# Review of nanobody variants against a bacterial four helix bundle protein

The starting design was a nanobody (VHH) that sat across the N-terminal segment and neighboring helices of its target, a four helix bundle protein from bacteria.

Target sequence: MVTKRSIVQDMAIKFALEIISLYKFLVKEKEFVISKQLLKSGTSIGANISEALAGQSRKDFIAKMSISSKEARETKYWLFLLQESQLVKYDFTKEIAACDEIVRLLTAIVKTSQSTQN

Starting nanobody: QVQLQESGGGLVQPGGSLRLSCAASGFTFGDYEMSWVRQAPGEGREWVSGIITGFGLTDYADSVKGRFTIARDNVKNTLYLLMDSLKSDDTAVYYCAKGPGLAGWYSEDDFDSWGQGTQVTVSS

The two are predicted to dock like this:
Amino acid sequence: MVTKRSIVQDMAIKFALEIISLYKFLVKEKEFVISKQLLKSGTSIGANISEALAGQSRKDFIAKMSISSKEARETKYWLFLLQESQLVKYDFTKEIAACDEIVRLLTAIVKTSQSTQN
Amino acid sequence: QVQLQESGGGLVQPGGSLRLSCAASGFTFGDYEMSWVRQAPGEGREWVSGIITGFGLTDYADSVKGRFTIARDNVKNTLYLLMDSLKSDDTAVYYCAKGPGLAGWYSEDDFDSWGQGTQVTVSS
């Protein structure tokens, strides 16, 4: 069978590419501080998902997905600050919505993975 | 017991359409990624499409993108594959497969339950 992609990983890669593009725009607009934080947390989401899927132990999966969830929430916070601060003239609504969808999915993944303990 | 039962296969002409159904029971349908996987005669299994049923998030193999649509009905616990613009190389047994959770796998085939399959034949 040809390599199958994971829906959550594909979603995170798409988001990471959007974050990379947004980073380049922010740097061009001379925003150098929040943009670095955004790049780091925004690309870490998919990196941790990739590690979770490769590891395959349930404990490691939950741990890596939990880290990914934390990074997604941090990314949402940076996007919110950029939107509310008006440091750069840009509408972050689409990026915030995309990040929120990822947060909700990762939260559900962690929760359902933990619920089979008994 | 997890049970997956496919239906809706048949013989169609090139350019035709079919709707496959998979009735699911024995698990919380919205908590899982579900997939369609096909196997042509003498070939290995090929993943066709997947959906995270509780979120409605979908993905497709490049070979079917734009022609096939995966869907679900969370009330009836039923997975669908709407196939349009069928070609001869779509001829295969189509299986409904349940993933082990909400997260899809990037590695080898990790489906933990399979249906019996339904034959789709596209002939000129």

Residues are numbered sequentially along each chain, not by an antibody convention. All structures and effects on binding described here were computed, and none was measured.

The binder's E33, in CDR1, formed a salt bridge with target K4 and touched target I7, while its framework W47 and CDR3 F111 also lay against K4. In CDR2, I52 met target I7 and L105, F55 covered target R104, L105 and A108, and L57 rested on target M11. Binder D59 touched target I7 and lay near the similarly charged target D10. From CDR3, L102 reached target A108 and I109, A103 met target I109, and W105 leaned on target F61.

## 1. W to R at position 105

Changing W to R at position 105, in CDR3, left predicted binding about the same. The tryptophan had rested on target F61, whereas the arginine lay against target L53 and hydrogen bonded to its backbone. Binder Y106 also picked up target S6. The new contacts may have offset the lost aromatic one, but the mutation was not kept.

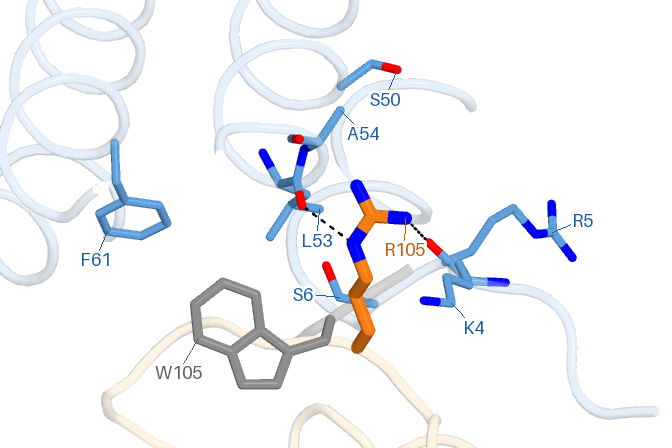
W to R at position 105, with the old side chain in gray, the new one in orange and target residues, including S6, L53 and F61, in blue. Throughout, dashed lines are the polar contacts of just the one model drawn; the text goes by what most predictions agree on, which may be fewer bonds.

## 2. I to E at position 52 and L to A at position 57

Two CDR2 mutations, I to E at position 52 and L to A at position 57, were predicted to weaken binding greatly. The original residues had covered target I7, L105 and M11, and the variant could not be placed reliably. Burying a carboxylate and shortening a leucine could each be costly on so nonpolar a surface, and this design did not separate them.

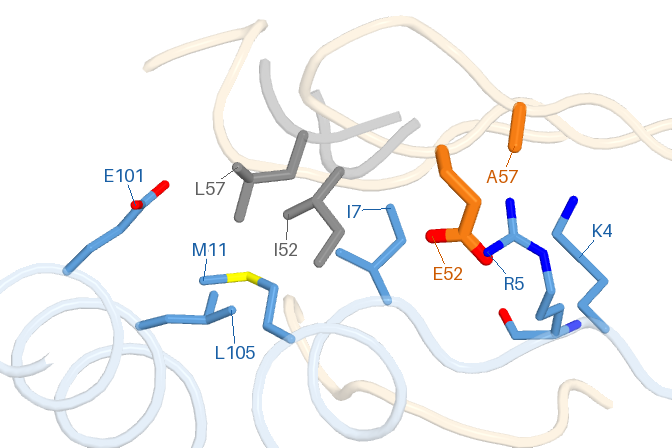
I to E at position 52 and L to A at position 57, with target residues including I7, M11 and L105.

## 3. I to N at position 52

On its own, I to N at position 52 gave a much poorer predicted binder than the starting design. No dependable pose emerged. Asparagine is close to isoleucine in size, which suggests that its polar amide was a poor match for target I7 and L105.

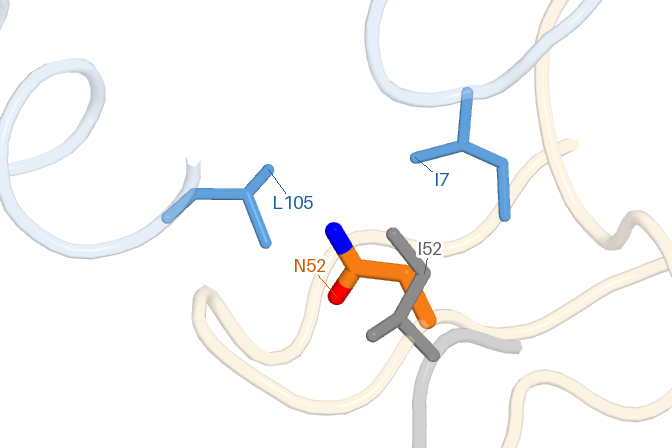
I to N at position 52, laid onto the earlier design's pose beside target I7 and L105.

## 4. G to I at position 50

G to I at position 50, in CDR2, was computed to be strongly unfavorable. The glycine had only grazed target I7, and the variant's placement was uncertain. There may have been no room for a branched side chain, either against the target or within the nanobody itself.

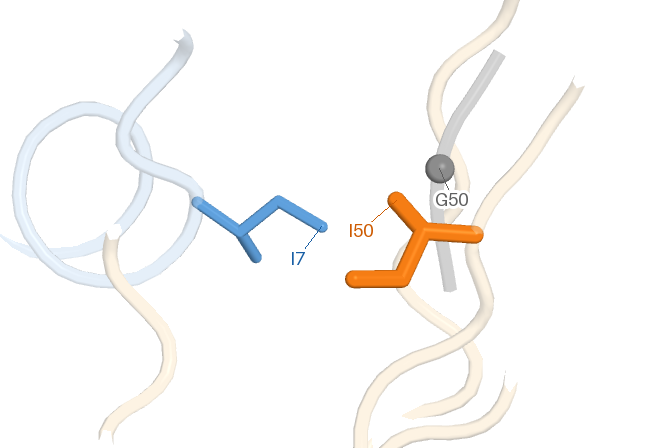
G to I at position 50, with target I7.

## 5. I to Y at position 52 and A to W at position 103

Combining I to Y at position 52 with A to W at position 103 was predicted to weaken binding sharply. Binder I52 had fitted against target I7 and L105, and binder A103 against target I109. The new aromatic rings may have crowded these sites, though there was no trustworthy pose to show it.

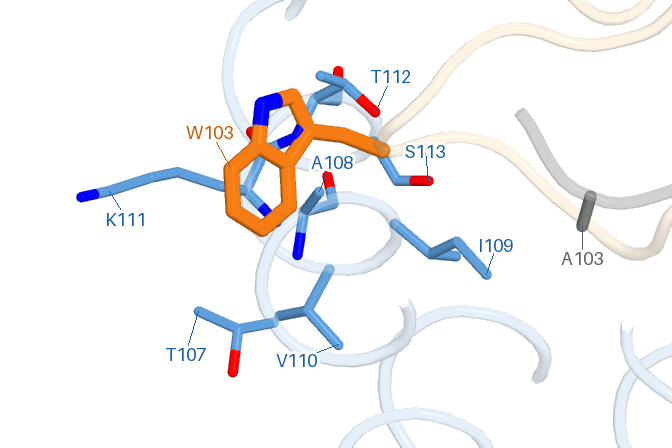
A to W at position 103, laid onto the earlier design's pose near target A108, I109 and T112.

## 6. D to Y at position 59 and S to Y at position 107

The design with D to Y at position 59 and S to Y at position 107 was a poorer predicted binder. Binder D59 had sat by target I7 and D10, while S107 in CDR3 had brushed target L53. Removing an acid near D10 might have eased repulsion, but the pair brought no net benefit, and an uncertain pose left the cause open.

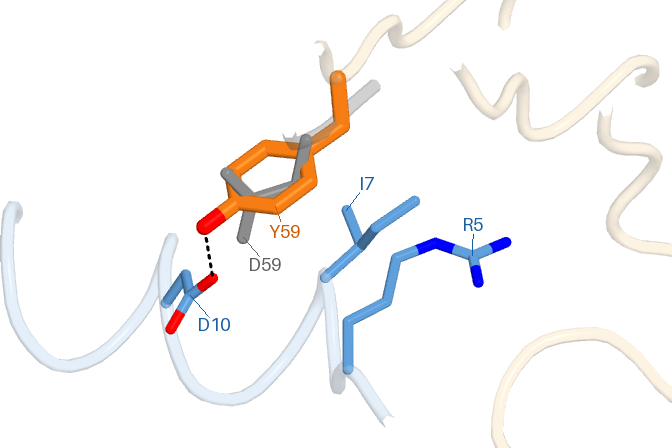
D to Y at position 59, with target R5, I7 and D10.

## 7. L to P at position 102 and A to L at position 103

In CDR3, L to P at position 102 together with A to L at position 103 was computed to be unfavorable. The original pair had covered target A108 and I109, and the new pair had no reliable placement. Proline may have distorted the loop, or leucine may have been too large for the alanine's spot.

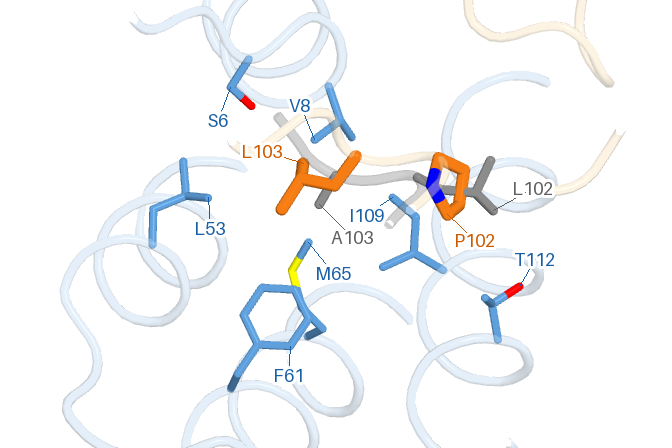
L to P at position 102 and A to L at position 103, with target residues including F61, I109 and T112.

## 8. I to W at position 52 and F to L at position 55

I to W at position 52 with F to L at position 55 produced a far poorer predicted binder, so the starting design remained the best so far. Both original residues had touched target L105. Enlarging one while shrinking the other plausibly spoiled their joint fit on that helix, although the new contacts could not be established.

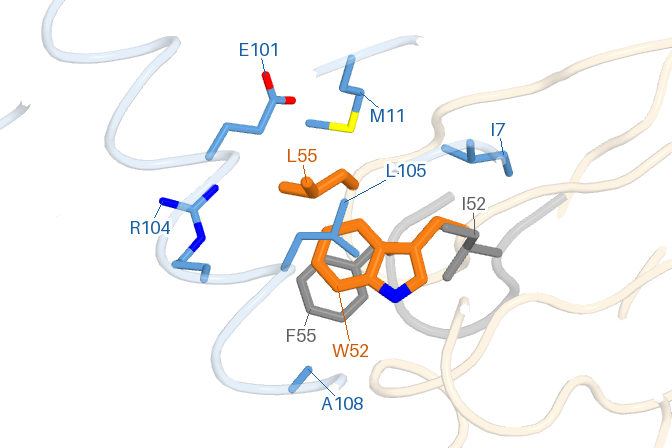
I to W at position 52 and F to L at position 55, with target residues including I7, R104, L105 and A108.

## 9. D to S at position 109

D to S at position 109, in CDR3, was predicted to strengthen binding greatly. The aspartate had made only glancing contact with target M1, and the serine had no consistent target partner, so direct contacts did not explain the gain. Removing a charge from the binder's acidic run of E108, D109 and D110 may have helped the loop settle. This became the best design so far, and S109 was carried forward.

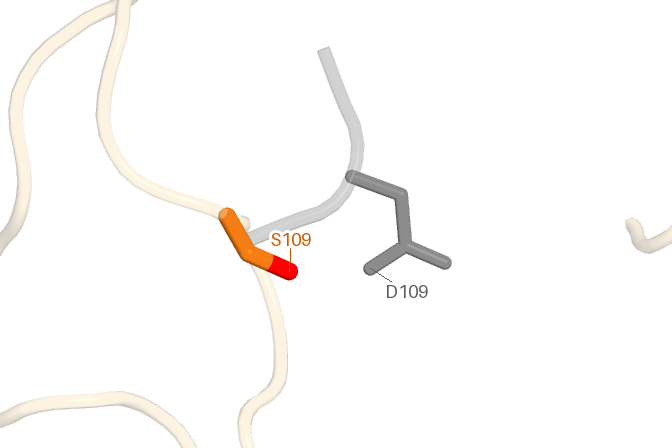
D to S at position 109, with the old binder laid onto the new pose and no target residue near enough to draw.

## 10. F to Y at position 55 and Y to M at position 106

Added to the S109 design, F to Y at position 55 and Y to M at position 106 were computed to be highly unfavorable. Binder Y55 kept target L105 and A108 but lost R104. In CDR3, Y106 had lain against target L53 and shared a backbone hydrogen bond with it, whereas M106 merely skimmed target G55 and Q56. Either loss could have outweighed a new contact between binder F111 and target V2.

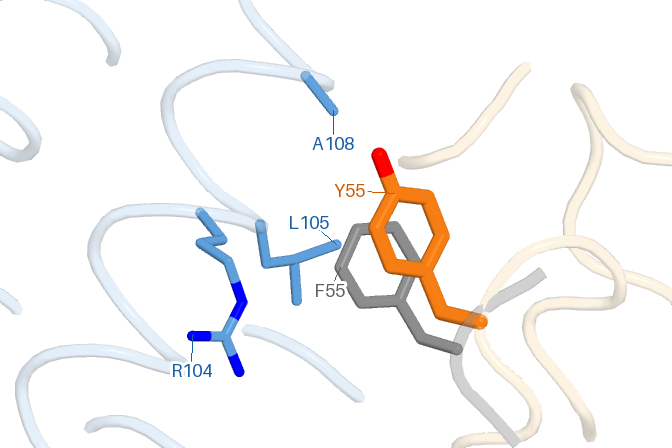
F to Y at position 55, with target R104, L105 and A108.

## 11. G to I at position 101

G to I at position 101, in CDR3, was predicted to weaken binding substantially. The glycine had made no lasting target contact, while the isoleucine reached target L105, A108 and I109 and made a backbone hydrogen bond to target T112. However, the pose shifted. Binder W105 gained target T3 and K4, but binder W47 lost target R5 and binder L102 lost target A108. The local gains apparently came at the expense of the overall fit.

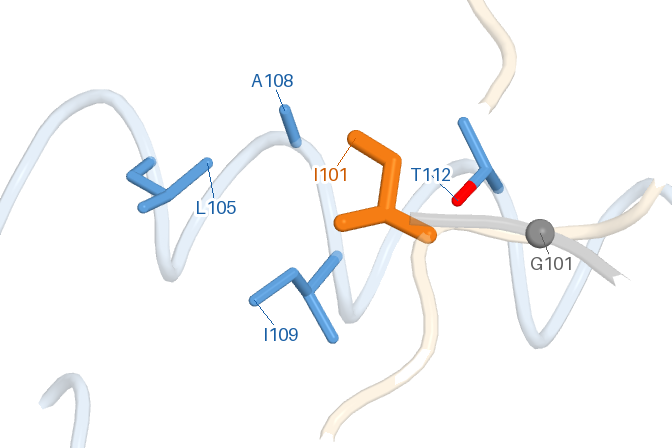
G to I at position 101, with target L105, A108, I109 and T112.

## 12. F to R at position 55

With F to R at position 55, the nanobody was a much poorer predicted binder. The phenyl ring had spread over target R104, L105 and A108, and the variant had no well-defined pose. Arginine probably sacrificed that flat nonpolar contact while bringing a positive charge toward R104.

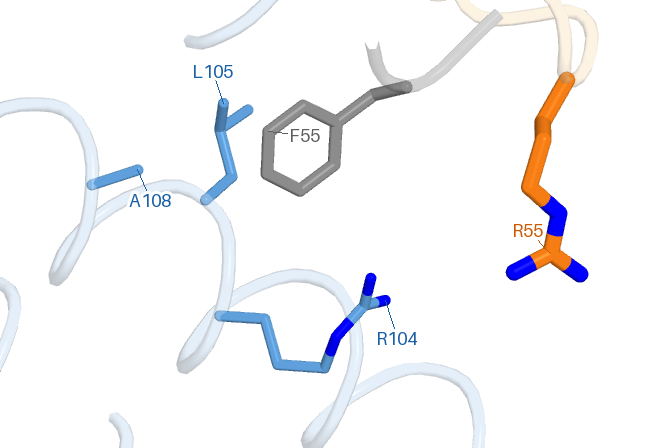
F to R at position 55, laid onto the earlier design's pose beside target R104, L105 and A108.

## 13. I to F at position 52

I to F at position 52 was computed to be very unfavorable. The isoleucine's contacts with target I7 and L105 gave way to an uncertain pose. Since phenylalanine is also nonpolar, this result and the earlier replacements suggest that the site depended on compact shape as well as hydrophobicity.

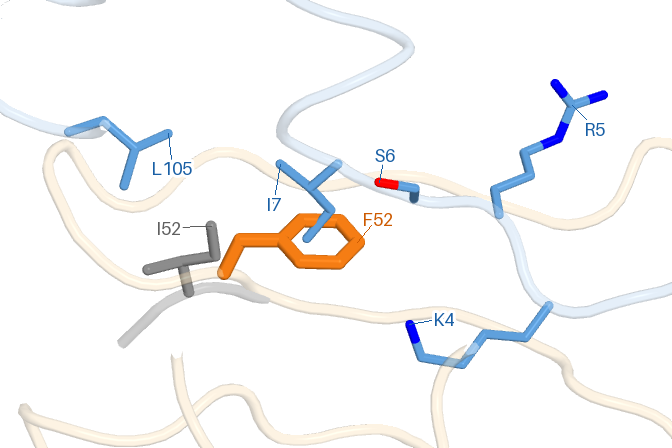
I to F at position 52, laid onto the earlier design's pose with target residues including K4, I7 and L105.

## 14. Y to L at position 106 and S to G at position 107

Together, Y to L at position 106 and S to G at position 107 were predicted to strengthen binding. The leucine preserved the backbone hydrogen bond with target L53, while its packing moved from L53 to target A54. Binder S107 had lightly touched target G55 and Q56, and the glycine brushed only G55. Framework E46 also gained target V2. A smaller side chain beside a flexible glycine may have seated the loop better, though neither mutation was tested alone. Both joined S109 in the new best design so far.

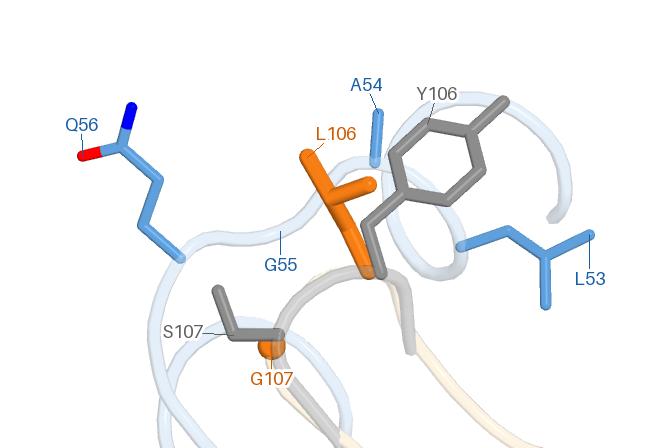
Y to L at position 106 and S to G at position 107, with target L53, A54, G55 and Q56.

## 15. G to F at position 104

G to F at position 104, in CDR3, made a far poorer predicted binder than the best design so far. The glycine had just reached target L53 and F61, whereas the phenylalanine lay on target K4. Binder D110 lost K4, and on target V2 a contact from binder R45 replaced that from E46. The ring may have disturbed the arrangement around the target's N-terminus.

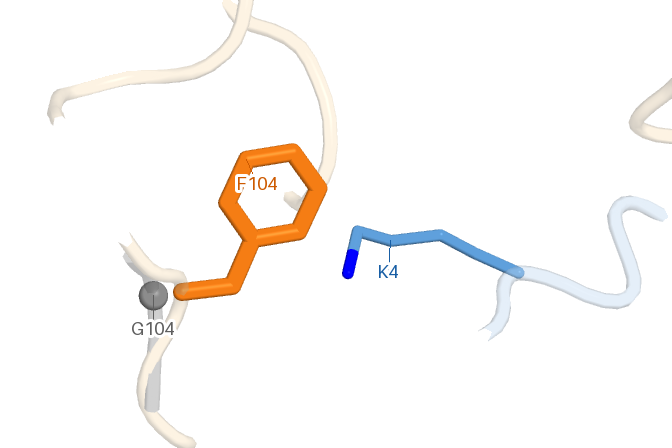
G to F at position 104, with target K4.

## 16. E to F at position 33

In CDR1, E to F at position 33 was predicted to weaken binding severely. The phenylalanine still touched target I7 but could not form the salt bridge with target K4, and the nanobody shifted. Binder W105 gained K4, and binder L106 met target R5 through packing and a backbone hydrogen bond. Meanwhile binder E46, W47 and D59 lost their packing against target V2, K4 and R5, respectively. The salt bridge had probably helped to orient the whole interface.

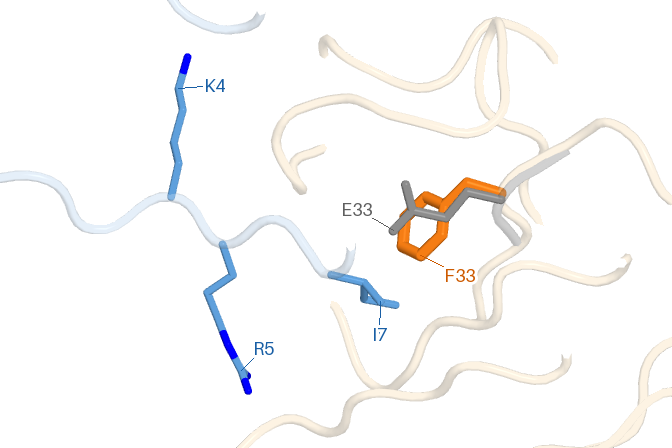
E to F at position 33, with target K4, R5 and I7.

## 17. L to F at position 106

L to F at position 106 was computed to be strongly unfavorable. The phenylalanine stayed against target A54, but the backbone hydrogen bond with target L53 disappeared. Aromatic bulk alone was an unlikely explanation, since tyrosine had supported that bond. Across Y, M, L and F, the better designs were those that kept it, suggesting that backbone placement mattered here.

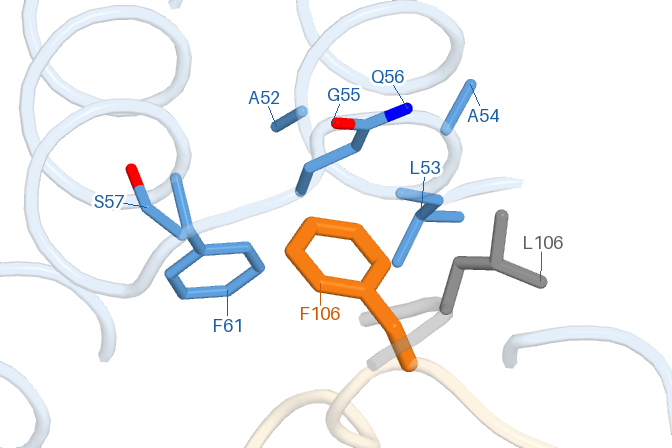
L to F at position 106, with target residues including L53, A54 and G55.

## 18. G to E at position 50 and A to Y at position 103

Pairing G to E at position 50 with A to Y at position 103 gave a much poorer predicted binder. Binder G50 had been in slight contact with target I7, and binder A103 with target V8, F61 and I109. The variant could not be positioned with confidence. Crowding at either site would fit the earlier designs that enlarged these residues.

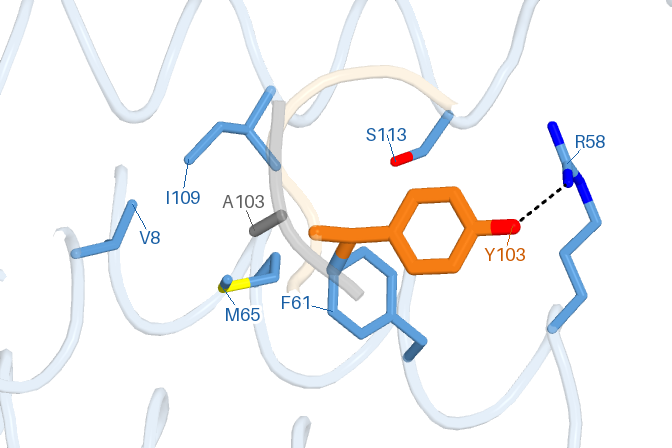
A to Y at position 103, with target residues including V8, F61 and I109.

## The best design overall

Design 14 was the best overall, carrying Y to L at position 106, S to G at position 107 and D to S at position 109.

Final sequence: QVQLQESGGGLVQPGGSLRLSCAASGFTFGDYEMSWVRQAPGEGREWVSGIITGFGLTDYADSVKGRFTIARDNVKNTLYLLMDSLKSDDTAVYYCAKGPGLAGWLGESDFDSWGQGTQVTVSS

It was a far better predicted binder than the start, with an interface modelled at moderate confidence. Binder W105 lay across target L53, G55 through R58, and F61. Binder D59 and E108 formed salt bridges with target R5 and R58, respectively, and framework R45 made a backbone hydrogen bond with target V2. Like charges remained close between binder D59 and target D10, and between binder K65 and target R5.

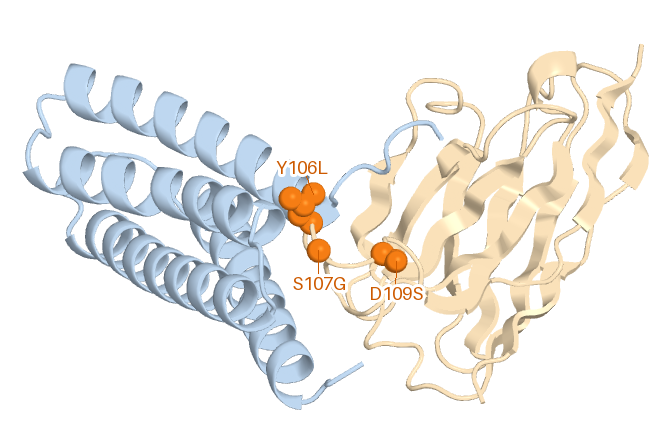
The final complex, with the target in pale blue, the binder in pale orange and side chains that differ from the start as orange spheres.

## What this target wants from a binder

The predictions favored glutamate at binder position 33 to pair with target K4, a compact isoleucine at 52 against target I7 and L105, and phenylalanine at 55 over target R104, L105 and A108. Binder W47, L57 and L102 supplied further packing, though their individual contributions were not isolated. Position 105 accepted either tryptophan or arginine in the starting design.

In CDR3, the predictions favored serine over aspartate at 109, and leucine at 106 alongside glycine at 107, with the backbone hydrogen bond to target L53 intact. They disfavored polar or aromatic replacements at 52, arginine at 55, and bulky residues in place of the glycines at 50, 101 and 104. Enlarging binder A103 also fared poorly, but was only tried alongside other mutations. Extra local contacts were not favored when they displaced the rest of the interface.